Substitutions in a nanobody designed against a DUF3240 protein

The target, a DUF3240 domain-containing protein from Piscirickettsiaceae: MNSMPIFEHCLFRLQFDSELYDNVTDALLSYPQRELTFVALPVQAHTYPLESITEQVSGYKSKTLLEVTVHCNEARAIYQHLRGLLPNAALQLQLMPLLQPDWL

The starting design, a 121-residue nanobody: QVQLVESGGGSVQAGGSLRLSCAASGVTDPAFSMGWFRQAPGKQREFVAAIFLQVGYIYYADSVKGRFTITRDNAKNTMYLQMDSLKPEDTAVYYCNAMLIPPRSRREDYWGQGTQVTVSS

Backbone model:
């Protein structure tokens, strides 16, 4: 019988309007328990409704997809930190467990 | 230059209260946060509480929420930690912290010398 893998690390993925980039990254960098590192990608989000004139012309929203590798037991604390500093920001969170192969 | 000096540590019985103080100099940029960490023997330093000065956001570790209160007196450049309903598990050296992320620089953390808090059964 196969044993379940133990997940120590998780991918903490945020999606938000790209205009919030500085606000979100400043909040992440101020996380008090430790220094967080992350990558961010600009993305074109095909979601509705399209609200600005620029979005209505282009057909998409300009969003940022930002990823942090975290300890899985820390994810809630990091999210609560972001909500406290940015209570009105629309942040979409996905949390995904990571496998760590022994051959890496 | 940032200097942080803690005071107010001591010994109390479980259920008692203490108030820690952190006298700060050089913490003038509103982008600073100030806070408290603690380290019990044989354990890693852990976060207790912080105040983010620019927005006034206060953040507590789950283990102390509802029992500890962080405040700051801007006129005196002094931060306080009111610790109520103390438990033996709160026994630790408590450290004052200030943190800043300067433009185009890495995060900088500043620490005091620590003050001992001992809570007996």
């Amino acid at each position: 019988m196969n044993s379940m893998p133990i997940f120590e690390h998780c991918l903490f993925r945020l999606q938000f309007d790209s205009e919030l980039y500085d606000n979100v990254t400043d909040a992440l960098l101020s996380y008090p328990q430790r220094e967080l590192t992350f990558v961010a990608l600009p993305v074109q989000a095909h979601t509705y409704p399209l609200e600005s004139i620029t979005e209505q012309v282009s057909g998409y929203k300009s969003k940022t997809l930002l990823e942090v590798t975290v300890h899985c037991n820390e994810a809630r604390a990091i999210y609560q930190h972001l909500r406290g500093l940015l209570p009105n920001a629309a942040l979409q969170l996905q949390l995904m467990p990571l496998l760590q192969p022994d051959w890496l | 230059q940032v200097q942080l000096v803690e005071s107010g540590g001591g010994s109390v019985q479980a259920g008692g209260s203490l108030r820690l103080s952190c006298a700060a100099s050089g913490v003038t940029d509103p982008a600073f946060s100030m806070g408290w960490f603690r380290q019990a023997p044989g354990k890693q330093r852990e976060f207790v509480a912080a105040i983010f000065l620019q927005v006034g956001y206060i953040y507590y570790a789950d283990s102390v929420k509802g029992r500890f209160t962080i405040t700051r007196d801007n006129a005196k450049n002094t931060m306080y930690l009111q610790m109520d309903s103390l438990k033996p598990e709160d026994t630790a050296v408590y450290y004052c912290n200030a943190m800043l992320i300067p433009p185009r620089s890495r995060r900088e953390d500043y620490w005091g010398q620590g003050t001992q808090v001992t809570v007996s059964s």

The target site comprised a helical stretch bearing Asp22, Asp26, Leu29 and Ser30, the following loop of Tyr31, Pro32 and Gln33, and another helix bearing His81, Gly84 and Leu85. The starting binder set framework residues Phe37 and Phe47 against the loop, CDR2 mainly against the His81 helix, and CDR3 around the target's Leu29 and Ser30. Numbering is sequential along each chain and follows no antibody scheme.

All structures and effects on binding were computed, not measured, and reflect how a predictive model judged the interface. Each variant was made from the best design so far, the incumbent, and compared with it.

The first variant changed valine 55 to phenylalanine in CDR2, where the valine grazed the target's Leu85. It ranked worse, and the model could not place it reliably. A large ring may have been too much for this edge of the interface.

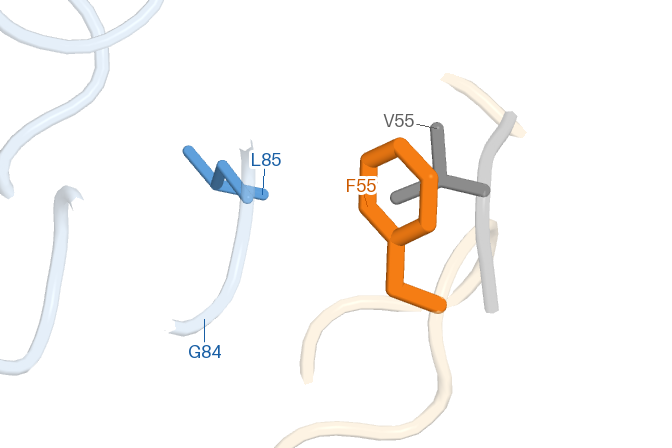
Valine 55 to phenylalanine near target Gly84 and Leu85, with the old side chain gray, the new one orange and target residues blue. Dashes in these pictures mark polar contacts in a single prediction; a bond that most other predictions lack is treated as absent in the text.

Tyrosine 57 to serine was paired with arginine 106 to histidine. The tyrosine lay against the target's Gly84 and Leu85, and the CDR3 arginine formed a salt bridge with its Glu35. The predicted effect was negative, with no dependable pose. A ring and a positive charge were given up together, so either loss could have been responsible.

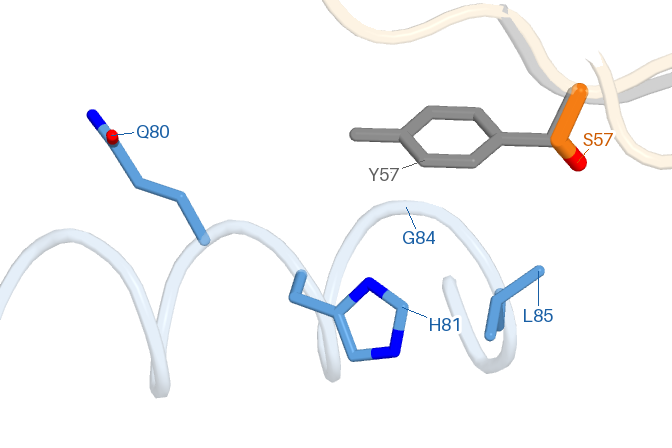
Tyrosine 57 to serine, overlaid on the earlier pose, near target His81, Gly84 and Leu85.

Tyrosine 57 to tryptophan enlarged the ring facing target Gly84 and Leu85. This variant was expected to be a weaker binder. Its placement was uncertain, but aromatic character alone evidently did not suffice here.

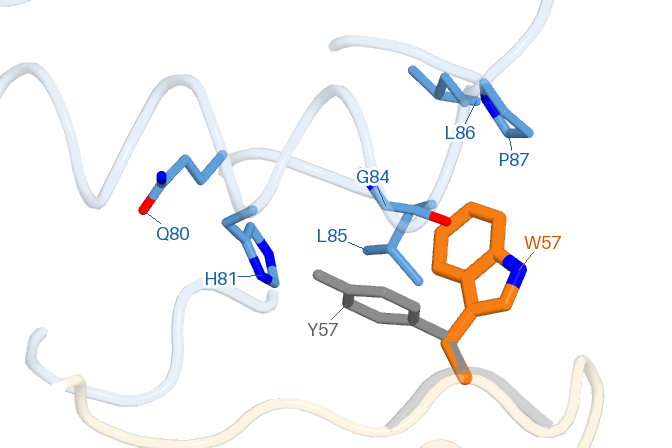
Tyrosine 57 to tryptophan, overlaid on the earlier pose, near target Gly84, Leu85 and Pro87.

Phenylalanine 52 to isoleucine altered a CDR2 residue that touched the target's Ser30, His81 and Leu85. The result was a predicted loss, without a settled binding mode. Isoleucine is hydrophobic too, but it is shorter and branches next to the backbone, which may have left it unable to reach across this surface.

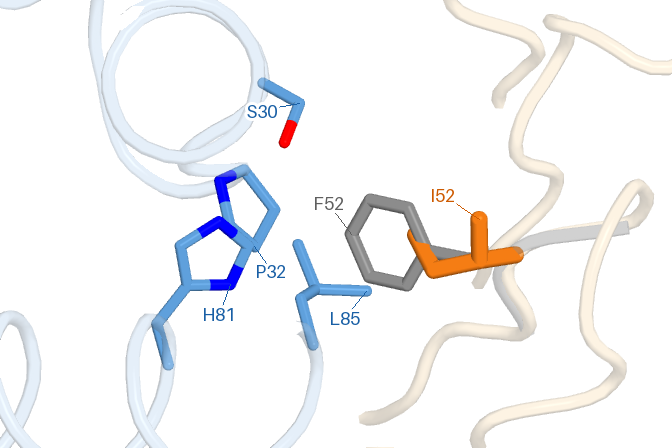
Phenylalanine 52 to isoleucine, overlaid on the earlier pose, near target Ser30, His81 and Leu85.

In CDR3, methionine 99 to leucine came with isoleucine 101 to proline. Both original residues rested on the target's Ser30, and the isoleucine also on its Leu29. The pair ranked worse and could not be positioned with confidence. Leucine's branching or proline's restricted backbone might have disturbed the loop's fit.

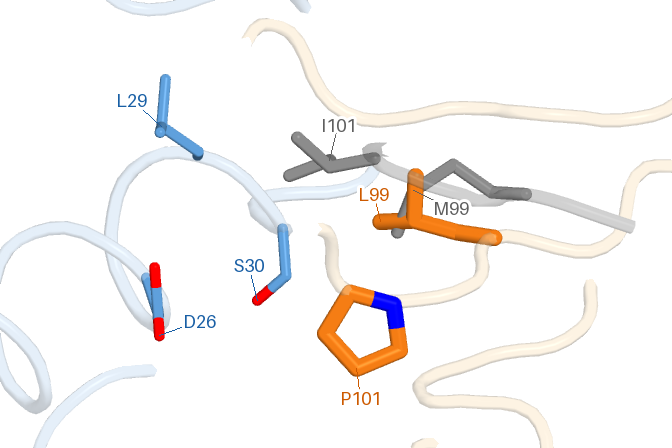
Methionine 99 to leucine and isoleucine 101 to proline, with target Asp26, Leu29 and Ser30.

Tyrosine 57 to leucine offered target Gly84 and Leu85 an aliphatic group in place of the ring. It was predicted to bind worse. No trustworthy pose emerged to explain why, though a hydrophobic side chain was apparently not enough.

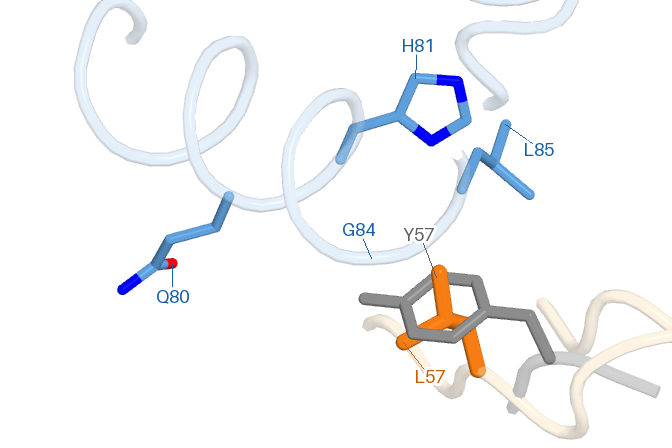
Tyrosine 57 to leucine near target His81, Gly84 and Leu85.

Phenylalanine 52 to alanine cut the side chain that met target Ser30, His81 and Leu85 down to a methyl group. The predicted effect was negative, and the arrangement of the complex was unclear. As with isoleucine, insufficient reach was a plausible cause.

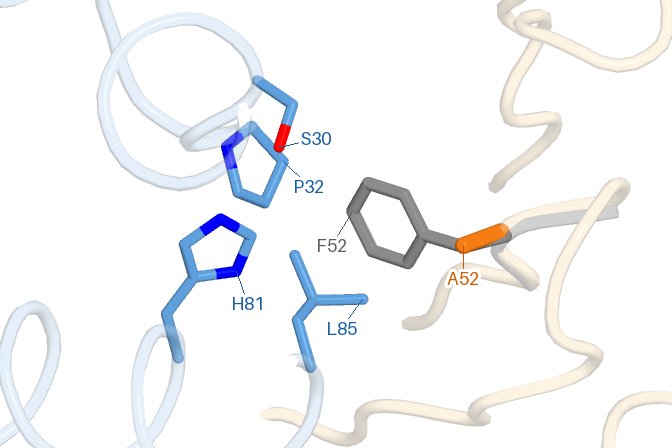
Phenylalanine 52 to alanine, overlaid on the earlier pose, near target Ser30, His81 and Leu85.

Next came phenylalanine 32 to tryptophan in CDR1 and serine 105 to glycine in CDR3. Neither original residue had a consistent contact with the target. The variant ranked better and became the incumbent. Trp32 lay against the target's Asp26 and Ser30, while Gly105 made no lasting contact. The larger ring may have bridged a gap to the helix, and glycine may have freed the loop, but their contributions were not separated.

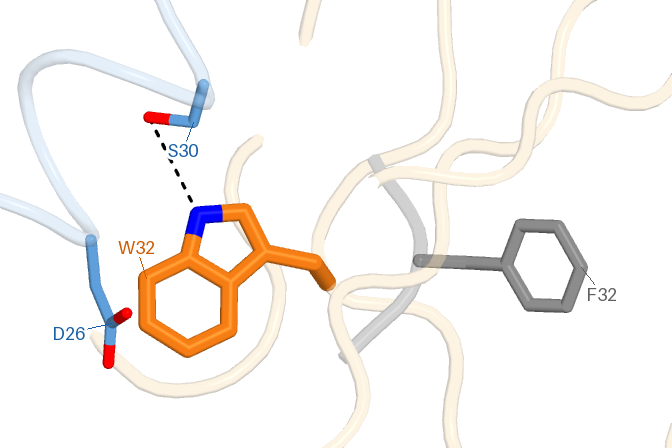
Phenylalanine 32 to tryptophan beside target Asp26 and Ser30.

Serine 33 to proline changed the neighboring CDR1 residue, which did not regularly touch the target. The predicted loss was large, and no reliable pose was found. Proline removes a backbone NH and limits backbone angles, so it may have distorted the segment carrying the binder's Trp32.

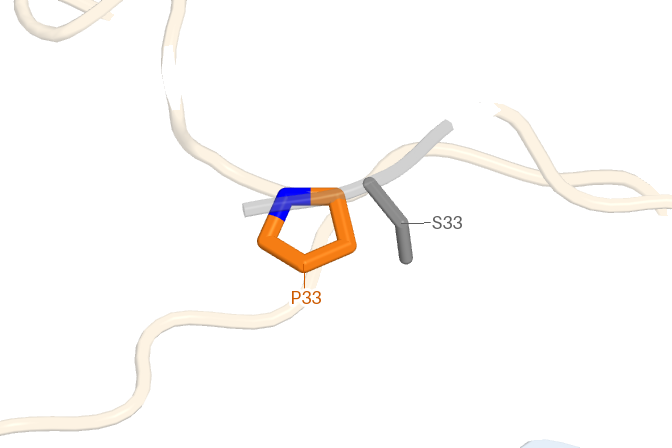
Serine 33 to proline, with no target residue close enough to draw.

Alanine 31 to threonine was combined with tyrosine 57 to aspartate. The CDR1 alanine had no stable target contact, while the tyrosine had lain against target Gly84 and Leu85. This variant ranked far worse. The model settled on no placement, and the loss could not be assigned to either substitution.

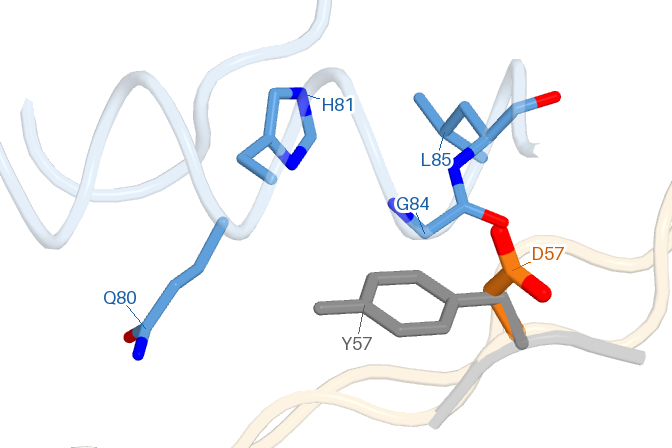
Tyrosine 57 to aspartate, overlaid on the earlier pose, near target His81, Gly84 and Leu85.

Proline 103 to serine changed a CDR3 residue that stayed clear of the target. Predicted binding was essentially unchanged, and the incumbent stood. The serine found no steady partner either, and the loop seemed not to need proline's rigidity here.

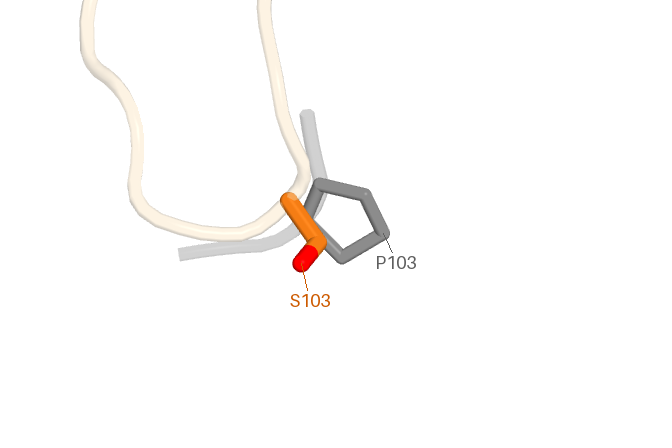
Proline 103 to serine, with no target residue near enough to show.

Phenylalanine 52 to glycine was made together with tyrosine 59 to serine. In the incumbent, Phe52 touched the target's His81 and Leu85. Tyr59, also in CDR2, rested against target Pro32 and His81 and hydrogen-bonded to Gln33 and the backbone of Ala77. The variant was expected to be a much weaker binder, with no credible pose. Removing both rings probably hollowed out the middle of the interface.

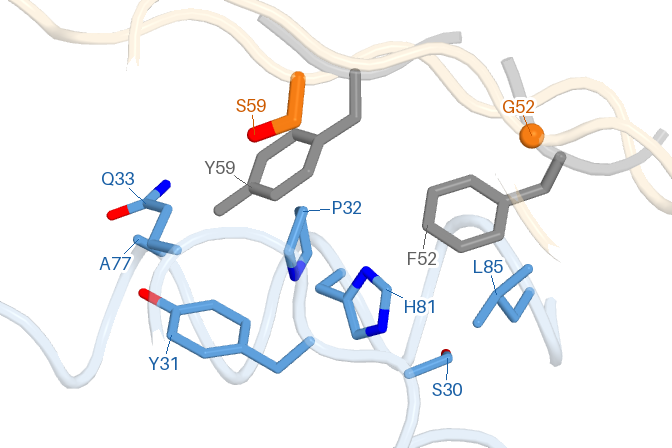
Tyrosine 59 to serine and phenylalanine 52 to glycine, with target Pro32, Gln33, Ala77, His81 and Leu85.

Phenylalanine 52 to tryptophan accompanied arginine 107 to phenylalanine. The original ring met target His81 and Leu85, and the CDR3 arginine hydrogen-bonded to the backbone of target Leu29 and Tyr31. The predicted effect was strongly negative, and the pose was unresolved. Tryptophan may have crowded the helix, and a phenylalanine side chain cannot donate the arginine's hydrogen bonds. Either could account for the result.

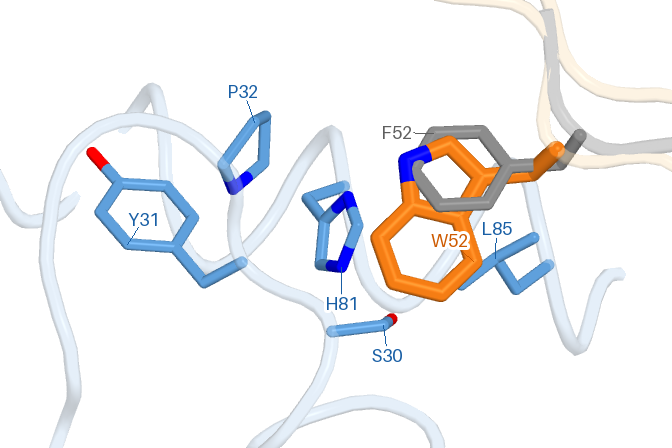
Phenylalanine 52 to tryptophan, overlaid on the earlier pose, near target Pro32, His81 and Leu85.

Another variant combined phenylalanine 52 to methionine, isoleucine 58 to threonine and proline 103 to arginine. Of the old residues, only Phe52 consistently touched the target, at His81 and Leu85. It was predicted to bind better, and all three substitutions were carried forward. Met52 kept those contacts, Thr58 had no steady partner, and Arg103 brushed the target's Asp26.

The pose also shifted. The binder's Ala50 met target Pro32, its Tyr57 hydrogen-bonded to the backbone of target Gly84, and its Tyr59 to target His81. Meanwhile the binder's Trp32 left target Asp26 and Ser30, and its Phe37 left target Pro32. Long, flexible methionine may have supplied the reach that isoleucine and alanine lacked, and arginine may have suited the acidic helix, but no single substitution could be credited.

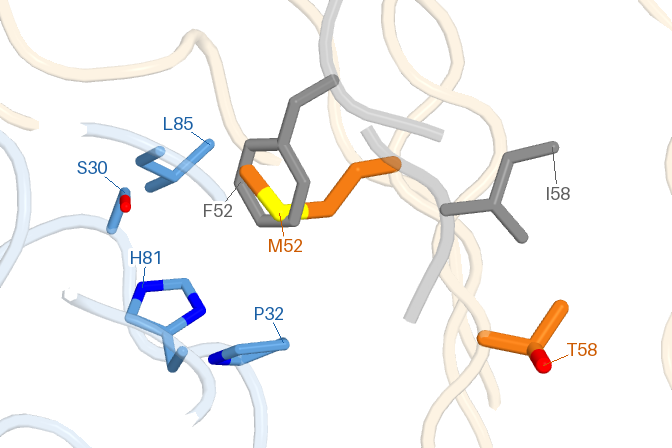
Phenylalanine 52 to methionine and isoleucine 58 to threonine, with target Pro32, His81 and Leu85.

Glycine 105 to serine restored the starting residue at a position whose backbone now hydrogen-bonded to the target's Asp26. It ranked worse. The serine lacked that bond and only skimmed target Leu29. The binder's Pro102 lost touch with target Leu29 and Ser30, although its Trp32 regained Ser30 and its Ile101 gained Leu29. Glycine probably allowed a backbone shape that brought the loop close to the aspartate.

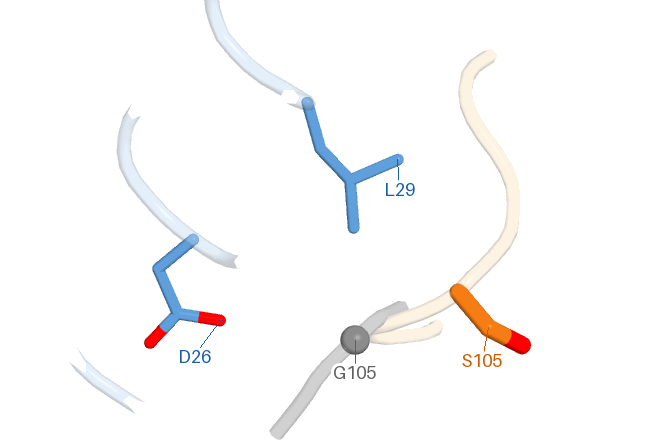
Glycine 105 to serine near target Asp26 and Leu29.

Arginine 104 to proline replaced another CDR3 residue whose backbone hydrogen-bonded to target Asp26. This brought a predicted gain and a new incumbent. Pro104 gave up that bond and sat against the target's Asp22. The binder's Trp32 returned to target Asp26 and Ser30, and its Ile101 moved from Ser30 to Asp26. Also lost were the binder's Tyr57 bond to target Gly84 and its Pro102 contact with target Leu29. Proline may have fixed the loop in a shape that fitted the helix well enough to outweigh these losses.

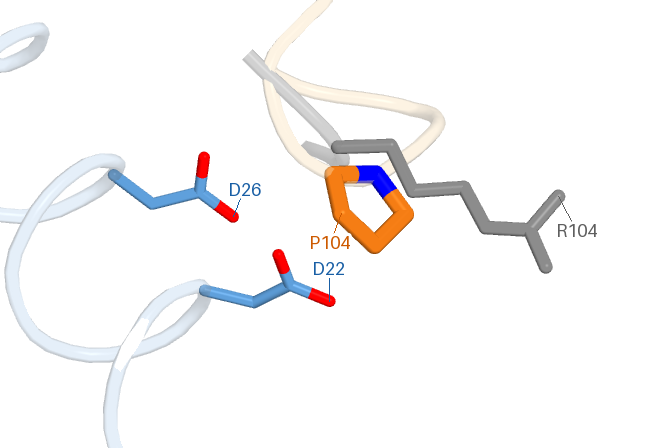
Arginine 104 to proline beside target Asp22 and Asp26.

Tyrosine 57 to aspartate was then tried alone, the tyrosine by now touching only the target's Gly84. The variant was expected to be a stronger binder and became the incumbent. Asp57 made only glancing contact with that glycine, so the contacts did not explain the gain. The same substitution had been part of a far worse variant earlier. Either the accompanying Thr31 caused that loss, or the shifted pose had made the ring dispensable.

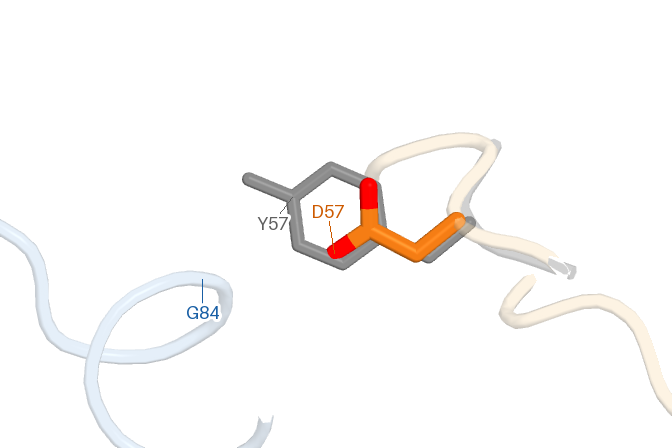
Tyrosine 57 to aspartate near target Gly84.

Aspartate 29 to serine in CDR1 was combined with proline 104 to glycine and glutamate 108 to lysine in CDR3. The proline rested on target Asp22, while the two acidic residues had no persistent target contacts. The variant ranked far worse and yielded no convincing pose. Glycine may have loosened the loop, but the changes in charge could also have been responsible.

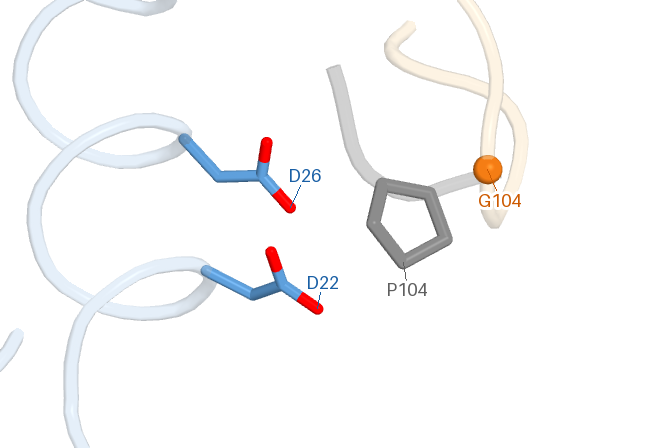
Proline 104 to glycine, overlaid on the earlier pose, near target Asp22 and Asp26.

The best design overall therefore carried Trp32, Met52, Asp57, Thr58, Arg103, Pro104 and Gly105. It ranked far better than the start, with moderate confidence in its predicted interface.

Its sequence: QVQLVESGGGSVQAGGSLRLSCAASGVTDPAWSMGWFRQAPGKQREFVAAIMLQVGDTYYADSVKGRFTITRDNAKNTMYLQMDSLKPEDTAVYYCNAMLIPRPGRREDYWGQGTQVTVSS

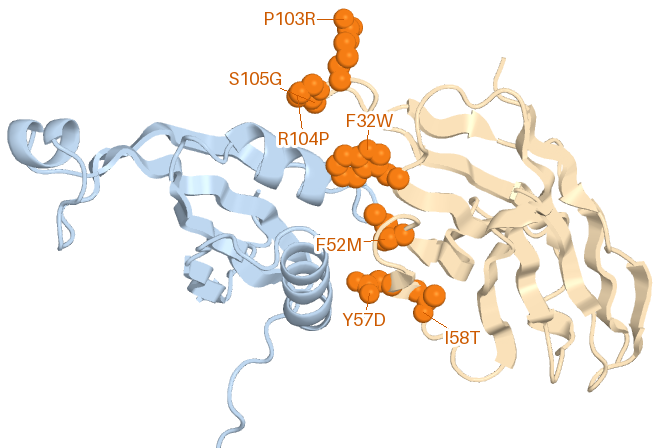
The final complex, with the target pale blue, the binder pale orange and side chains that differ from the start as orange spheres.

The predictions favored a binder that covered both target helices and the Pro32 loop. Along the target's Asp22 to Ser30 stretch, CDR3 shape seemed important: single substitutions supported a rigid proline at binder position 104 and a glycine at 105, whose backbone bonded to target Asp26. The binder's Trp32, Met99 and Ile101 covered the same helix, and its Arg107 donated a hydrogen bond to the target's Leu29 backbone, though none was tested alone.

Against target His81 and Leu85, the predictions favored a long, nonpolar side chain at binder position 52, methionine or phenylalanine, with valine preferred to phenylalanine at 55. The binder's Phe47, Ala50 and Tyr59 gathered around target Pro32, with the tyrosine also hydrogen-bonding to target His81. Binder position 57 appeared to depend on context, preferring tyrosine to tryptophan or leucine at first and aspartate to tyrosine later. The predictions argued against short or beta-branched residues at 52, proline at 33 and serine at 105, and, less directly, against removing Tyr59 or Arg107.